# Fitting a nanobody to a DUF1491 family protein

A surface that mixes greasy side chains with histidines and charged loops poses an awkward problem: a binder must cover the nonpolar parts without stranding polar groups away from water. This is the challenge on a DUF1491 family protein from Alphaproteobacteria. Every structure and binding effect described here is computed, not measured.

Target sequence: MVGRKDLSQRGSVTGKKTVGVPIFNLMSRLTTTMLVAGVMAEANQERVTMVLEHRGDNDRGAILVKLENSDGMMRVEARHHDPDKGAVWAAIHQDDWIESHVATGLVEKQMRYDADCWVVAIETSRGTNPFAQYDRDHI

Starting nanobody: EVQLVESGGGLVQAGGSLRLSCVASGITVSKHTMAWYRQPPGNERDWVATIIREILMYADSVKGRFTVSRDNAKNTLYLQMNSLEPEDTATYYCWDDDSEIWGQGTLVTVSS

Co-folded model of the target and the binder:
């Protein structure tokens, strides 16, 4: 049986995240500003209101999305990187839909730990996250 | 050198619980974005859970049943798995996003 240590080295190059990221790689990546702007432009034609509540770091700011359904209940979702699928969105809480004051508390907590994060509020009747749709369509 | 070593896998009956550990060396677990993935037999690797600083994120299929956590003193990432189902059968991998290193995996088998 071949040892599992071979798998731990296949997808990685040690030290590749240095300050000297190649210019070509930078040109091929969306900044957080460009991603947020792109999503807002596409979602603007939908029946969902989208509001930028807090602007974070232009290049690499994390994004928190507050989804509000027609019942006034909320989901708070964050984006993470998946080595196979790219961007993945998931709720930062265990319950499916939560009360608005709970969602506000979660966002405020995250902003205390990461003031560079973006906060976007979105009204959606189906709980669809426009950022997740954008990632599937463009990434 | 970064190394991630998973343990805690095994055979468990449906409805049971299991806790997986991922012991890290060469990194500080509390400072990295880390995740659990699983690969069911004959299938593609699936995301399970991610920890980013204070944010805990879970795939819909495991939400409410699985909990990711860490012990900074032991430099260890955990995955507590409750209410296990046969569909949870997979090899579970620890992933460090910052170094892009996988562990070797630990097999979890959930019997009916």

Numbering is sequential along each chain, with no antibody scheme. Each round makes substitutions in the current lead, the best design so far.

## The binder's CDR2 and CDR3 loops

What is the expected affinity change for T50R, in CDR2 of a starting design that has no reliable docking position? A decrease. The variant is no easier to place, so no contact explains the result.

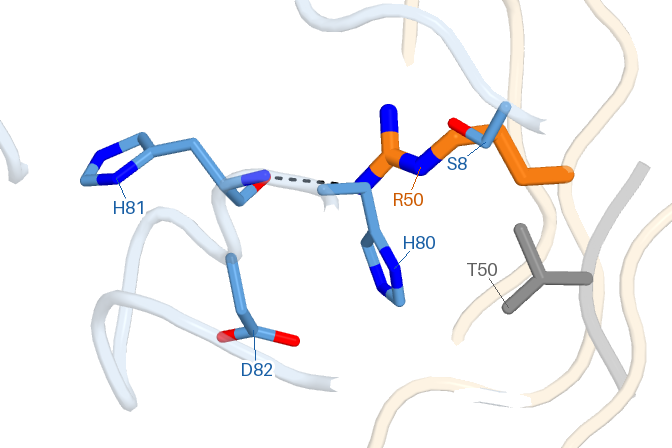
Binder T50R with target His80, His81 and Asp82; close-ups show the old side chain gray, the new one orange and target residues blue. In every panel, a dashed line is a polar contact in that particular model; some don't hold up in repeat predictions, and the text doesn't count them.

What happens to binding with I55R in CDR2 and I101V in CDR3, where neither isoleucine has a known partner? Binding is predicted to deteriorate. The complex remains uncertain, and neither substitution can be blamed alone.

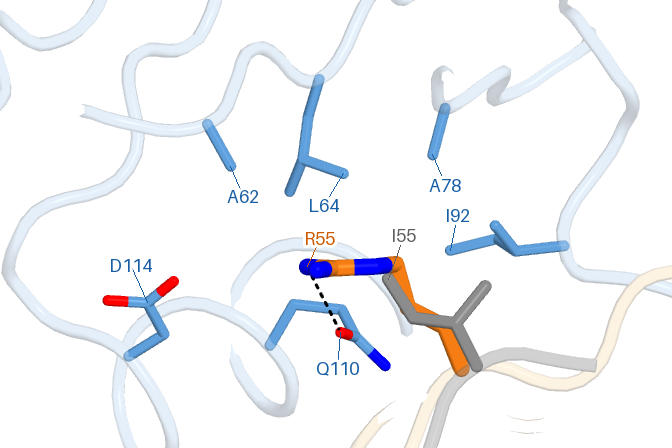
Binder I55R with target Leu64, Ala78, Ile92 and Gln110.

Would the binder lose grip with W95F and E100D, two CDR3 positions whose contacts are also unknown? Yes, its modelled grip loosens. Both side chains shrink while keeping their character, and still no dependable arrangement emerges.

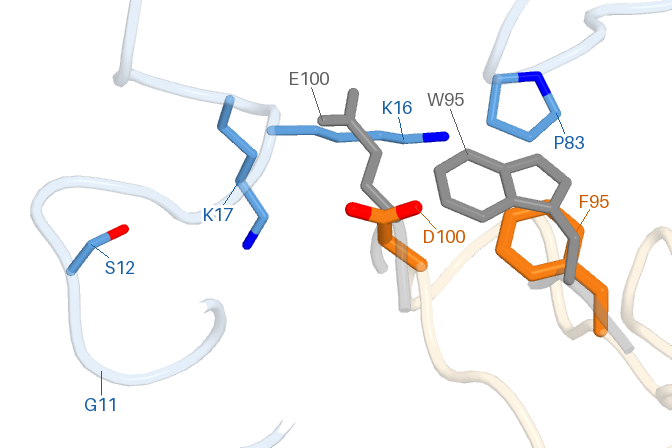
Binder W95F and E100D with target Lys16, Lys17 and Pro83.

Is E100D alone, shortening that same unplaced glutamate, likely to make the binder stickier? Yes, it is predicted to be stickier, and it becomes the current lead. The complex can now be placed, yet binder Asp100 makes no lasting target contact, so the benefit may be indirect. The comparison also points to W95F as the liability in the previous round.

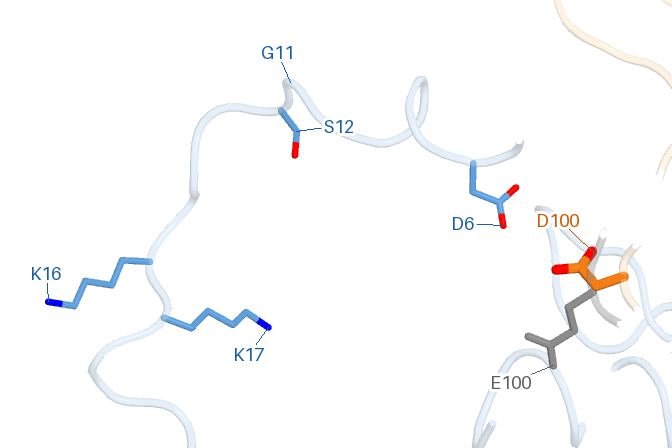
Binder E100D with target Ser12, Lys16 and Lys17.

## CDR2 along the target's strands and helix

Binder Glu54 rests against target Tyr113, while binder Met57 covers target Ala78, His80, Ala90 and Ile92. What affinity change is expected from E54R with M57I? None to speak of, so the current lead stays. The binder shifts: its Arg54 keeps Tyr113 and hydrogen-bonds to that residue's backbone, and its Arg53 forms a salt bridge with target Asp116. However, Ile57 lets go of Ala78, and binder Trp47 and Ile55 lose nonpolar contacts. Gains and losses may cancel.

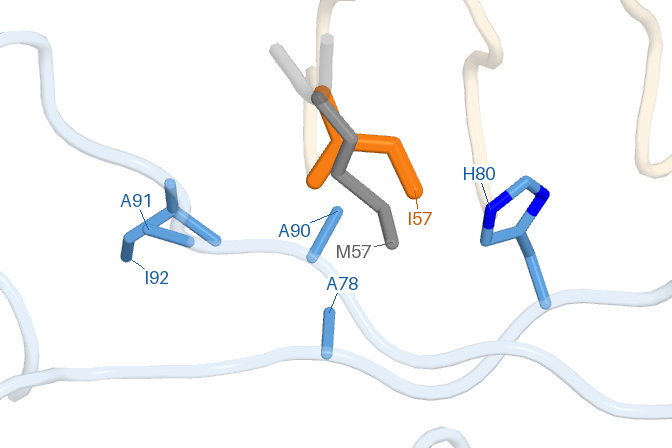
Binder M57I with target Ala78, His80, Ala90 and Ile92.

What happens when M57I is paired with R53K, replacing an arginine that only grazes target Tyr113? Predicted binding improves, and both substitutions are carried forward. Binder Lys53 lies against target Asp114, and Ile57 covers target His80, Ala90 and Ile92. Binder Lys63 reaches target His93 and Gln94, though binder Ile55 and Tyr58 lose contacts. Lysine plausibly suits the acidic loop, but its share of the gain is not isolated.

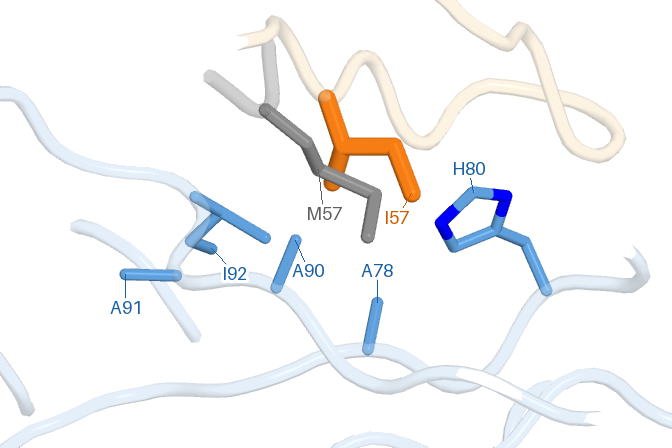
Binder M57I with target His80, Ala90, Ala91 and Ile92.

Would I57P, removing the isoleucine that covers target His80, Ala90 and Ile92, cost the binder grip? Yes, the computed grip loosens. The variant cannot be docked reliably. Proline has less reach and constrains the backbone, and either could spoil the fit.

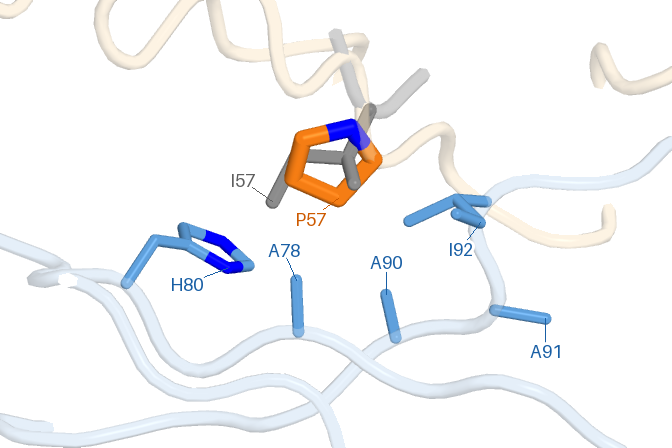
Binder I57P with target His80, Ala90 and Ile92.

Is the binder likely to be stickier with I57M at that same patch, plus D100I at a position with no lasting target contact? No, it is predicted to be less sticky. Binder Met57 trades target Ile92 for Ala78, and binder Ile55 regains both, but binder Trp95 leaves target His81. Ile100 finds no steady partner either. The cost could come from either substitution.

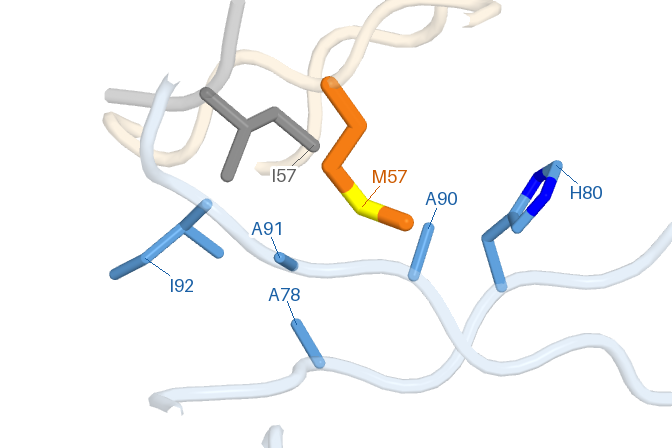
Binder I57M with target Ala78, His80, Ala90 and Ile92.

What affinity change is expected from I52V and E54K, where the old residues lean on target His80 and Tyr113, respectively? A decrease. With no trustworthy model of the complex, the effects of a shorter nonpolar side chain and a reversed charge cannot be separated.

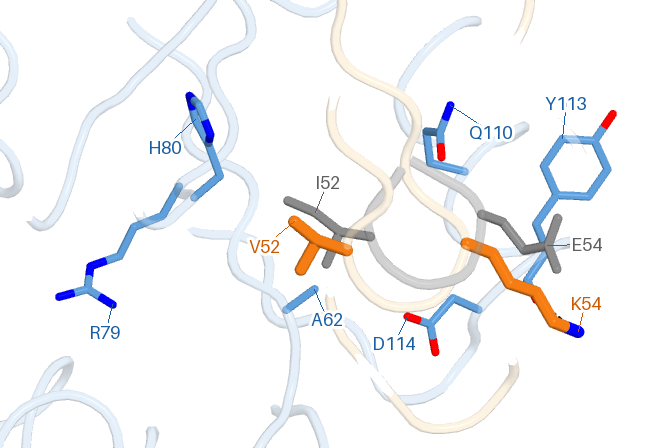
Binder I52V and E54K with target His80, Gln110, Tyr113 and Asp114.

What happens to binding when E54T alone replaces the glutamate beside target Tyr113? It is predicted to improve, and this variant becomes the current lead. Binder Thr54 keeps Tyr113 and adds a hydrogen bond to target Gln110, although binder Lys53 and Lys63 lose some packing. A short side chain with a hydroxyl seems well matched to this helix, and shedding a negative charge near target Asp114 may also help.

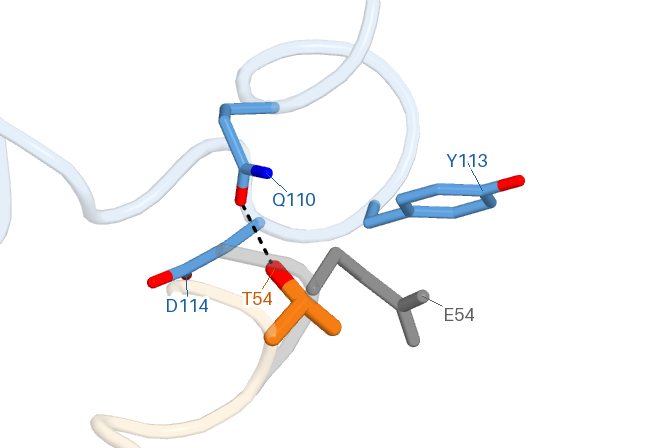
Binder E54T with target Gln110, Tyr113 and Asp114.

## Around target His80 and the neighbouring loops

Binder Ile52 touches target His80, and binder Leu56 just brushes target Ile92. Would I52M with L56K weaken the grip? No, the modelled grip tightens greatly, and both substitutions join the current lead. Binder Met52 only skims target Ala62, Ala78 and Arg79, and Lys56 hardly meets Ile92. The clearer gains are in the binder's framework: Tyr37 packs against and hydrogen-bonds to target His80, and Trp47 reaches target Val88. The pair may let the framework seat more closely, though neither can be credited alone.

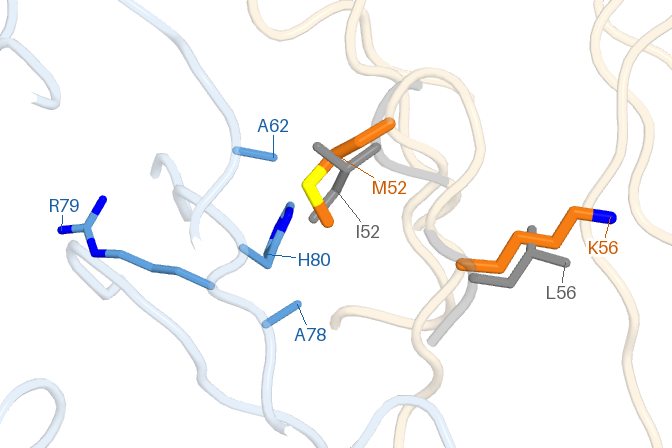
Binder I52M and L56K with target Ala62, Ala78, Arg79 and His80.

Binder Thr50 now sits against target His80 and hydrogen-bonds to it. Is T50R likely to make this design stickier? No, it is predicted to be far less sticky. The complex can no longer be placed with confidence. A long, charged arginine probably cannot fit where threonine meets the histidine ring.

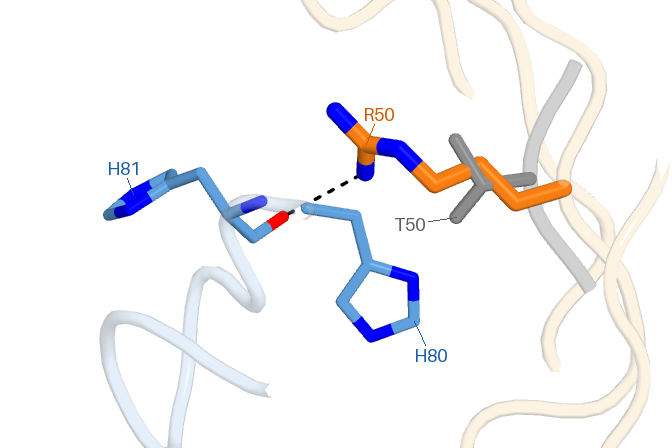
Binder T50R with target His80 and His81.

What is the expected affinity change for T54S, given that threonine hydrogen-bonds to target Gln110 and rests on Tyr113? Essentially none, and the current lead keeps threonine. Serine preserves both interactions, suggesting that the hydroxyl matters more than the methyl group.

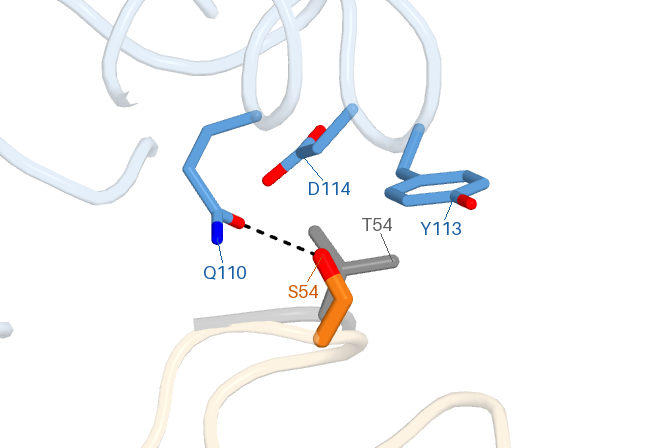
Binder T54S with target Gln110 and Tyr113.

What happens with T50I and K53R, replacing the threonine bonded to target His80 and the lysine now salt-bridged to target Asp114 and Asp116? Predicted binding deteriorates sharply. Binder Arg53 retains the salt bridges, whereas Ile50 touches His80 without a hydrogen bond. Binder Tyr37 and Trp47 lose their packing on His80, and binder Asp46 gains a salt bridge to target Lys85 but comes close to the like-charged target Asp82. Disruption around His80 is the likelier cause, though this round does not isolate it.

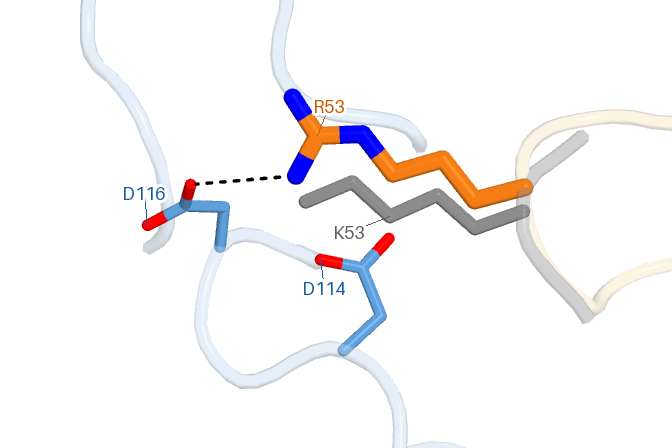
Binder K53R with target Asp114 and Asp116, the earlier binder superimposed on the new pose.

Would the binder lose grip with I57F, where isoleucine now spans target Ala78, His80, Ala90 and Ile92? Yes, its computed grip loosens greatly. No reliable docking remains, perhaps because a broad, rigid ring cannot settle on a patch that accommodates aliphatic side chains.

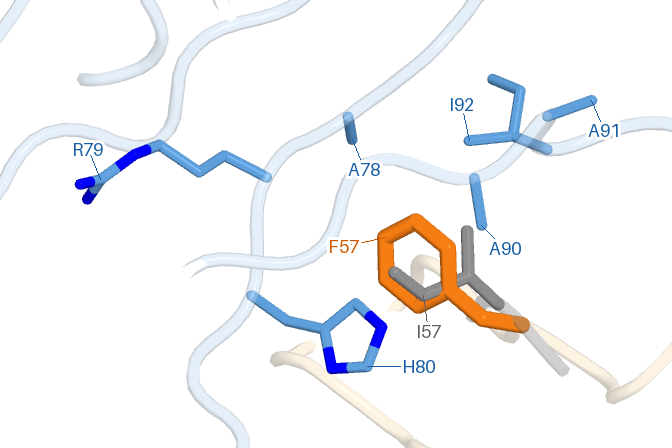
Binder I57F with target Ala78, His80, Ala90 and Ile92.

Is K53H, replacing the lysine paired with target Asp114 and Asp116, likely to make the binder stickier? No, the prediction is that it is much less sticky. Binder His53 still touches Asp114 and hydrogen-bonds to the backbone of target Tyr113, but the salt bridges disappear, and binder Tyr37 no longer packs against target His80. Histidine, shorter and mostly neutral, is probably a poor partner for this acidic loop.

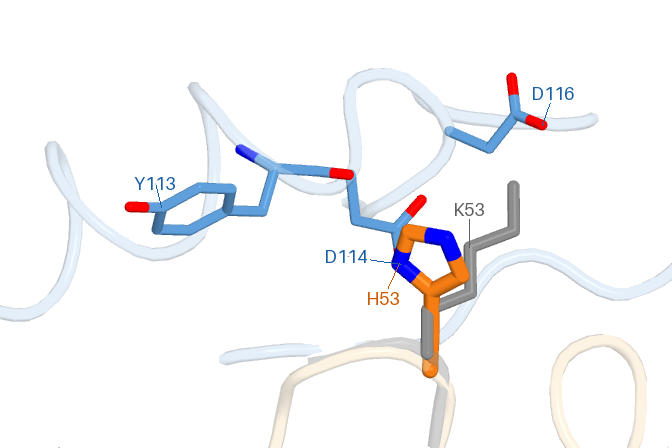
Binder K53H with target Tyr113, Asp114 and Asp116.

## What this target wants from a binder

The best design overall carries I52M, R53K, E54T, L56K, M57I and E100D. It is predicted to bind far better than the starting nanobody, with a confidently modelled interface.

Final sequence: EVQLVESGGGLVQAGGSLRLSCVASGITVSKHTMAWYRQPPGNERDWVATIMKTIKIYADSVKGRFTVSRDNAKNTLYLQMNSLEPEDTATYYCWDDDSDIWGQGTLVTVSS

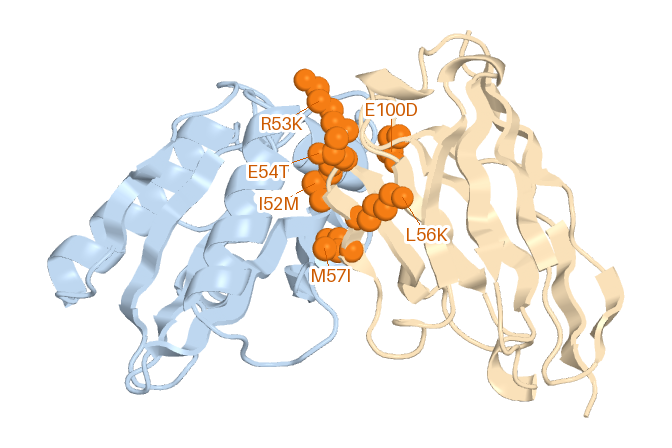
The whole final complex, with the target pale blue, the binder pale orange and side chains that differ from the start as orange spheres.

The predictions favor a close fit around target His80. Binder Thr50 and Tyr37 hydrogen-bond to it, while Trp47, Ile57 and Trp95 pack around it. Position 50 appears to need a small polar side chain. Position 57 suits a medium-sized aliphatic one that also covers target Ala78, Ala90 and Ile92.

Toward the target's helix and acidic loop, the models favor a small hydroxyl side chain, threonine or serine, at binder position 54 and a positive charge at 53. Binder Ile55 adds packing against target Leu64 and Gln110. Other contacts go untested: binder Arg45 pairs with target Asp84, binder Asp97 pairs with target Arg29, and binder Trp102 rests on target Pro83. Binder Asp100 and the Met52–Lys56 pair are worth keeping despite making little direct contact.

The predictions argue against arginine at binder position 50, proline or phenylalanine at 57, histidine at 53 and phenylalanine at 95, and they suggest caution with any substitution that draws the framework's aromatic residues away from target His80.